The site on this target, a bacterial DNA-binding transcriptional regulator of the MerR family, posed a problem of mixed chemistry. Small and nonpolar side chains lay among arginines and aspartates, on helices and adjoining loops. A binder had to cover the greasy surface while accommodating polar groups that would otherwise be content in water. All structures and binding effects described here were computed, not measured.

Target sequence: MATTRYCLVRYEEAGQYLRIEQVAEACGVHPELIDRFVRLGLIDPVDNESELLLFELDTVPLVRKIIRLRNDLGINYAGVGVVIDLLDRLDSLERRIEILEEQIAKLIALAST

Starting binder, a 63-residue minibinder: MTPRQRRRFLAMLEFYKDGPPDVEPLEPLVYRAARELARENGLLPEFEEAMAAFEERARRRRR

Co-folded model of the target and the binder:
Amino acid sequence: MATTRYCLVRYEEAGQYLRIEQVAEACGVHPELIDRFVRLGLIDPVDNESELLLFELDTVPLVRKIIRLRNDLGINYAGVGVVIDLLDRLDSLERRIEILEEQIAKLIALAST
Amino acid sequence: MTPRQRRRFLAMLEFYKDGPPDVEPLEPLVYRAARELARENGLLPEFEEAMAAFEERARRRRR
């Protein structure tokens, strides 16, 4: 595990961060598309002192999700962020409904005793 | 709207206002949803400015 400690000093070998070319290769797209996603705010590079754009490993599945949404919905990438925000809103509302339904069930159970 | 969602929305607006010349317009349903999100979050002036700039650039390019 000495290699892991050495990689923590060198960002490209740490295995926790990817450069734009590595993200593009993992997703099967041209790096220019990854750059477009950054400019659209769909993905966020790591905040560091380097001038290099670095991404967390979790960026790969996020990029794949963005591509899937565009393909499934037939919308341009500029609009994908709006869809993501609406889906997050839907998830939040569904979770709230589940909580309220649990509370109603508890009240009904109490009233049956 | 979270700070992250706000930043992403503003980035989209900047992309339309001053991005590549080959950017396609938002689909009608997405446009309406984006406009409503802008209105709900106090960003309607910014949204309208970005869309107006985009339409002006598209009109000049289309000829």

The binder met the site with two helices and the loop between them. Each candidate was made from the best design so far, called the template, and compared with it.

## Candidate 1: L26Q

Binder L26, in the loop, only grazed target N76, A78 and G79. Per the model, L26Q probably lowered affinity sharply, and the change was dropped. No reliable binding arrangement emerged. Such light contacts hardly explained the loss, though a polar amide may have been a poor substitute for a leucine that helped organize the loop.

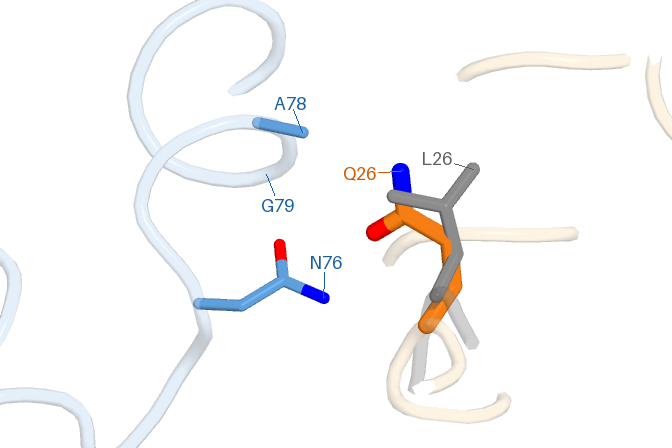
L26Q near target N76, A78 and G79, with the old side chain in gray, the new one in orange and target residues in blue. Each close-up shows one of several predicted models, with close polar atoms joined by dashes; the description keeps to bonds found in a majority of the models.

## Candidate 2: A33H

Consider A33H, in the second helix, where alanine brushed target V82 and L86. Predicted affinity fell, and the template stood. Histidine pressed against both residues, binder V30 shifted from target G79 to V82, and binder D22 gained a salt bridge to target R36. The added contacts may not have repaid the cost of wedging a polar ring against nonpolar side chains.

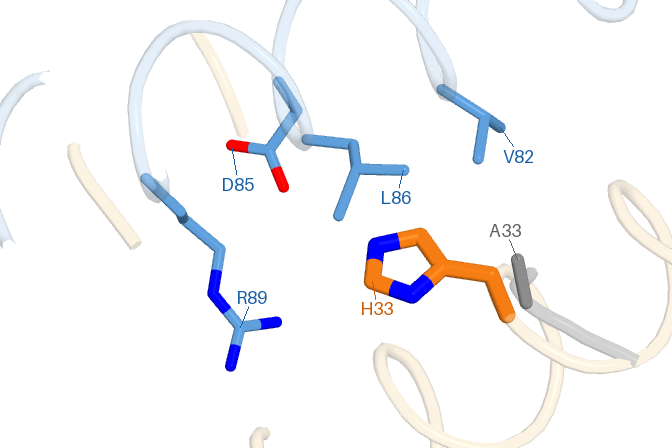
A33H beside target V82, D85, L86 and R89.

## Candidate 3: R8G

Binder R8, in the first helix, lay against target G41 and L42 and formed a salt bridge with target D85. One would expect the R8G variant to bind about as tightly as the template, and it was not adopted. Glycine merely skimmed target L40 and G41, and binder A11 lost its contact with L40. Binder R4, however, gained hydrogen bonds to the backbone of target G41 and L42, which may have compensated.

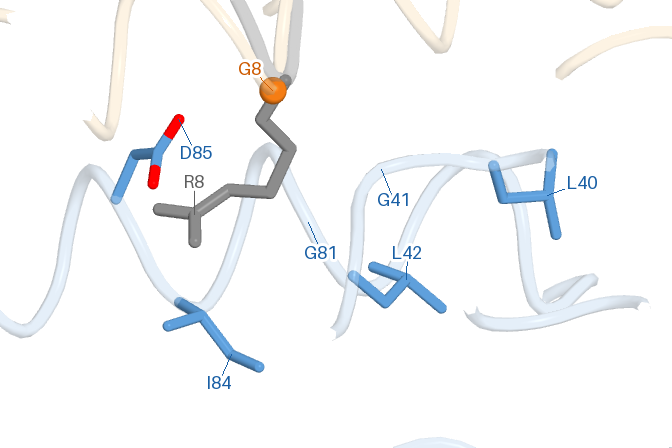
R8G near target L40, G41, L42 and D85.

## Candidate 4: E40D

Binder E40, in the second helix, formed a salt bridge with target R89. When E40D was modeled, the complex was destabilized, so glutamate stayed. The bridge survived, leaving the loss unexplained by contacts alone. Aspartate is shorter and less favorable in helices, and either property could have mattered.

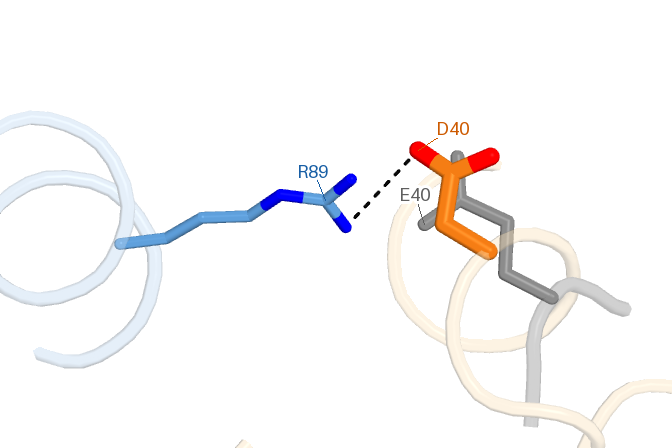
E40D opposite target R89.

## Candidate 5: L37M

Binder L37, also in the second helix, lightly touched target V82. Per the model, L37M probably left affinity unaltered, and leucine was retained. Methionine settled more fully against V82, but one nonpolar side chain apparently served as well as the other.

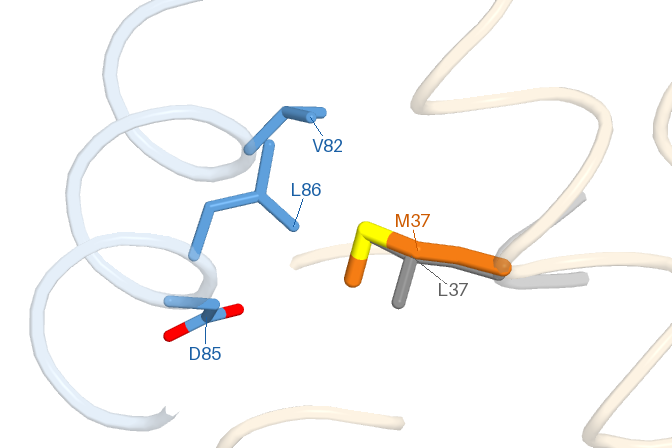
L37M near target V82, D85 and L86.

## Candidate 6: D22N

Consider D22N, at a loop aspartate in glancing contact with target R36. Predicted affinity was neither raised nor lowered, and the template stood. Asparagine made no lasting contact with the target, suggesting that the charge had contributed little at this stage.

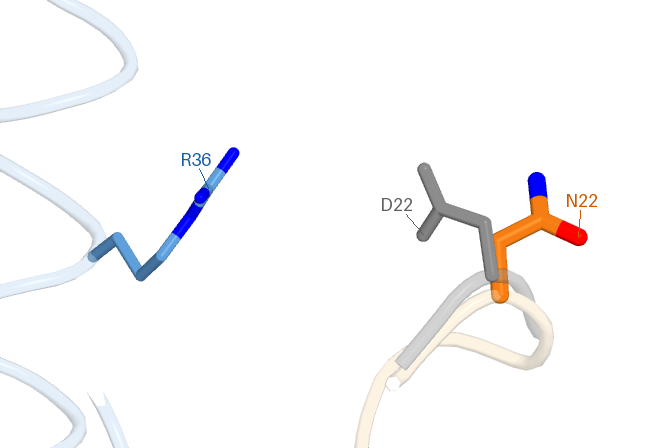
D22N near target R36.

## Candidate 7: R4K

Binder R4, early in the first helix, made marginal contact with target D44. The R4K variant was expected to bind about as tightly, and it was set aside. Lysine kept both the positive charge and the marginal contact, so the interface probably registered little difference.

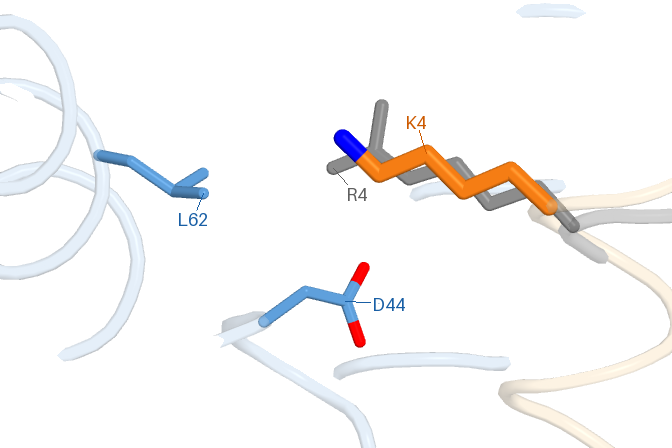
R4K with target D44 and L62.

## Candidate 8: F15Y/V23E

Binder F15, in the first helix, rested on target R36, R39 and L40, while binder V23, in the loop, had no persistent partner. When F15Y/V23E was modeled, the complex was stabilized, and this candidate became the template. Tyrosine held only L40, and glutamate brushed target R36 and N76. Binder V30 gained contact with target V82, while binder A11 lost target L40. An acid near R36 may have helped, but the paired changes could not be credited separately.

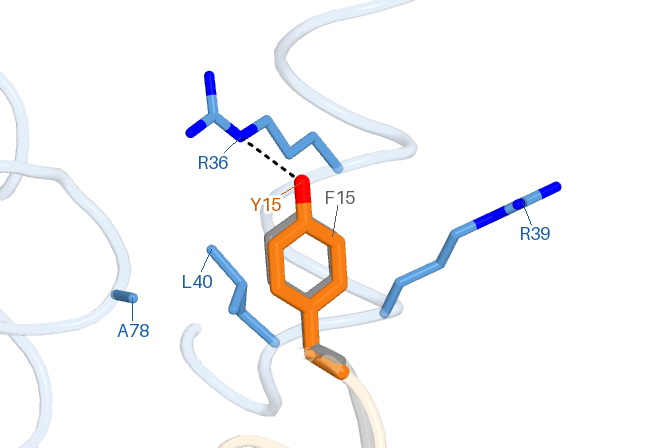
F15Y beside target R36, R39, L40 and A78.

## Candidate 9: R8Y/E24K

Binder R8 now lay against target G41 and still paired with D85, while binder E24 hydrogen-bonded through its backbone to target N76. Per the model, R8Y/E24K probably lowered affinity severely, and both changes were discarded. The binder could no longer be placed with confidence. Loss of the salt bridge alone seemed an insufficient reason, since R8G had been tolerated. The bulk of tyrosine, the reversed loop charge or both may have been responsible.

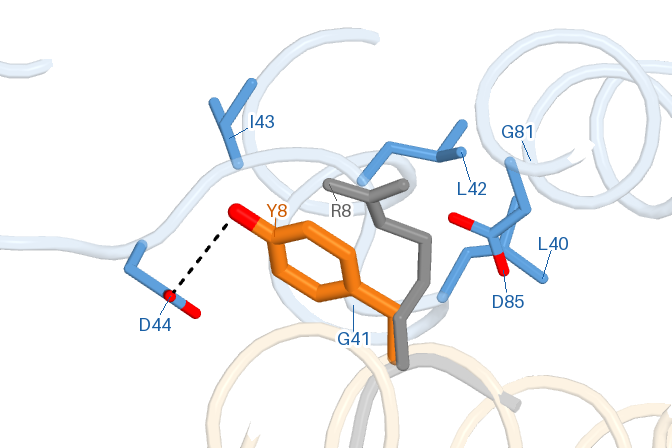
R8Y near target L40, G41, L42, D44 and D85.

## Candidate 10: Y15F/E27D

Consider Y15F/E27D, with binder Y15 resting on target L40 and binder E27, in the loop, on target I75. Predicted affinity was essentially unchanged, and the template stood. Phenylalanine regained target R36 and R39, and aspartate kept I75. Unless the two effects canceled, the tyrosine hydroxyl mattered little.

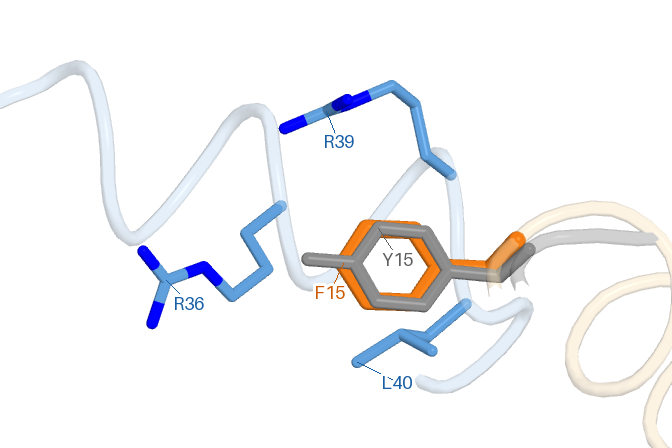
Y15F against target R36, R39 and L40.

## Candidate 11: E23I

Binder E23 was in light contact with target R36 and N76. One would expect the E23I variant to bind as tightly as the template, so glutamate remained. Isoleucine grazed target A78, and binder R7 gained a salt bridge to target D44. The acid at position 23 thus appeared dispensable, although the new bridge may have masked a loss.

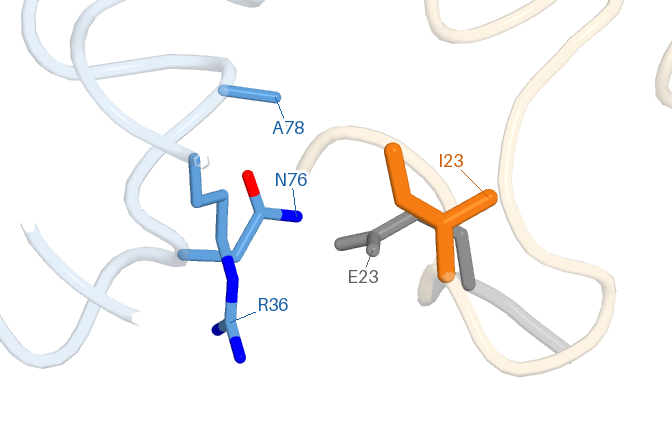
E23I near target R36, N76 and A78.

## Candidate 12: E24G

Binder E24 engaged target N76 through a backbone hydrogen bond. When E24G was modeled, the complex was stabilized, and the change was carried into the template. Glycine kept that bond, and its neighbors drew closer to the target. Binder D22 formed a salt bridge with target R36, while binder E23 leaned on R36 and hydrogen-bonded to the backbone of target Y77. Binder L37 lost contact with target L86. Glycine permits backbone angles that other residues resist, and probably let the loop seat itself better.

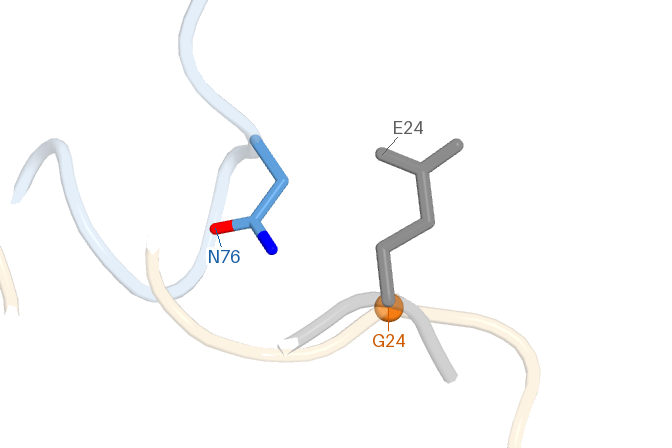
E24G beside target N76.

## Candidate 13: L26Q

In the new template, binder L26 sat against target A78. Per the model, L26Q probably caused a large drop in affinity, and leucine stayed. Once again no credible complex emerged. The same result in two backgrounds suggested that nonpolar character mattered here, for covering A78, supporting the loop or both.

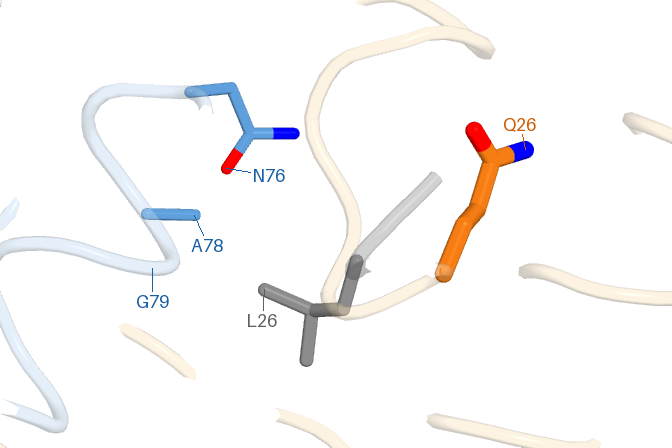
L26Q near target N76, A78 and G79.

## Candidate 14: Y15D

Consider Y15D, at a ring that by now spanned target R36, R39 and L40. Predicted affinity was lowered, and the change was rejected. Aspartate formed a salt bridge with R39 and still touched L40, but lost R36. Arginine offers a flat face and a hydrocarbon stem as well as a charge, and a ring of either phenylalanine or tyrosine probably exploited this surface better than a small acid.

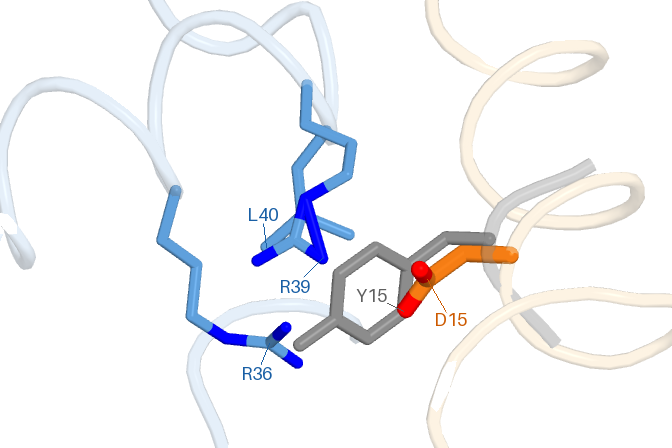
Y15D beside target R36, R39 and L40.

## Candidate 15: E14D

Binder E14, in the first helix, had no regular contact with the target. The E14D variant was expected to bind more tightly, and it became the template. Aspartate made no such contact either, so the interface offered no explanation for the gain.

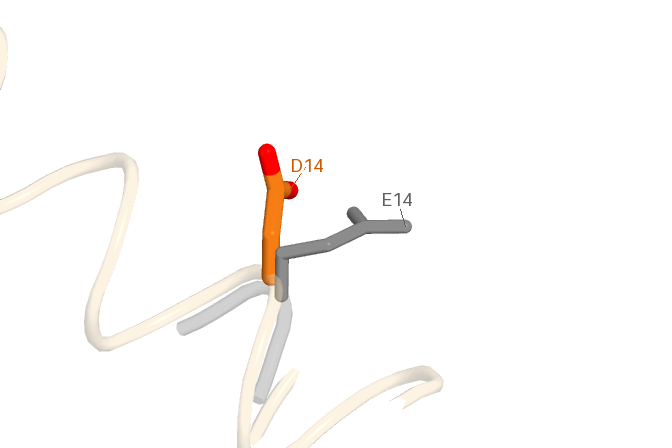
E14D, with no target residue close enough to be drawn.

## Candidate 16: E23I

Binder E23 now lay against target R36 and Y77, formed a salt bridge with R36 and hydrogen-bonded to the backbone of target Y77 and A78. When E23I was modeled, the stability of the complex was about the same, and the template stood. Isoleucine only skimmed R36 and A78, and binder D22 no longer leaned on R36. Polar bonds must repay the cost of shedding water, so this network may have yielded little net benefit.

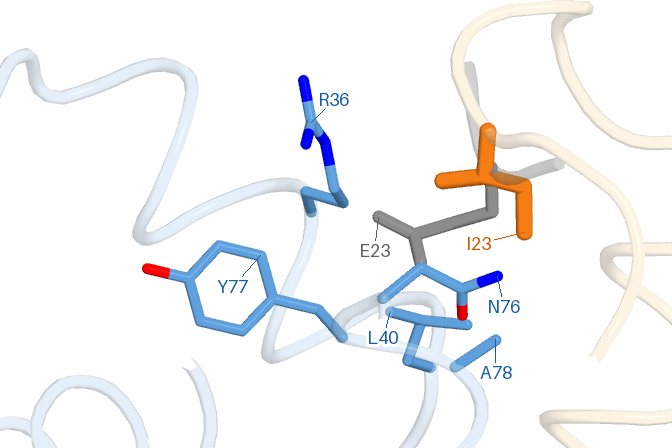
E23I near target R36, N76, Y77 and A78.

## Candidate 17: G19D/E23V

Binder G19, in the loop, brushed target R39, and binder E23 held its network with target R36, Y77 and A78. Per the model, G19D/E23V probably lowered affinity, and neither change was kept. Aspartate found no stable partner, valine just reached A78, and binder V30 lost target V82. Since isoleucine had been tolerated at position 23, losing the flexible glycine was a plausible cause, though neither change was isolated.

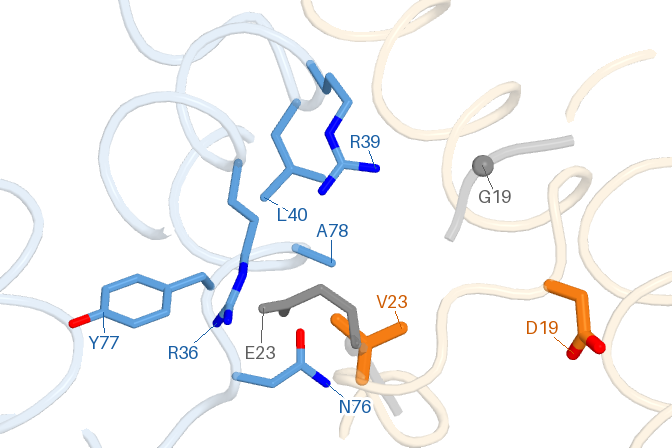
G19D/E23V near target R36, R39, N76, Y77 and A78.

## Candidate 18: M12Y

Consider M12Y, in the first helix, where methionine nestled against target A78 and V82. Predicted affinity fell steeply, and methionine was retained. No dependable bound structure was obtained. A rigid ring with a hydroxyl probably could not fit a nonpolar space that suited a slender, flexible chain.

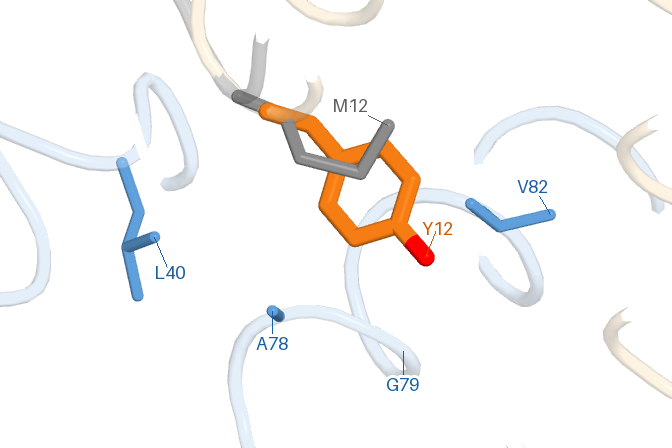
M12Y near target L40, A78, G79 and V82.

## What the site favored

The best design came from candidate 15 and carried E14D/F15Y/V23E/E24G. It was predicted to bind far better than the starting binder, with a confidently modeled interface.

Final binder: MTPRQRRRFLAMLDYYKDGPPDEGPLEPLVYRAARELARENGLLPEFEEAMAAFEERARRRRR

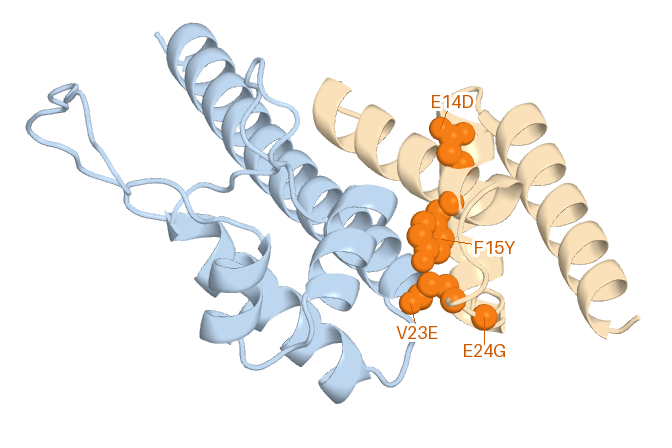
The final complex, with the target in pale blue, the binder in pale orange and side chains that differ from the start as orange spheres.

The predictions favored a closely fitted nonpolar center, with binder M12 and L26 over target A78, and binder M12, V30 and A34 against target V82. They favored a flexible methionine at binder position 12, leucine at 26, a small side chain at 33 and an aromatic ring at 15 to cover target R36, R39 and L40. Target N76 was held by hydrogen bonds from binder Y16 and the loop, where glycine was preferred at position 24 and perhaps at 19.

Among the binder's charged residues, the predictions preferred glutamate to aspartate at position 40, opposite target R89, and aspartate at 14 for reasons unknown. Binder R8 and E23 formed salt bridges with target D85 and R36, yet each could be replaced without predicted loss. The changes to avoid were a polar amide at binder position 26, bulky rings at 12 and 33, the R8Y/E24K combination, and trading the ring at 15 for a salt bridge.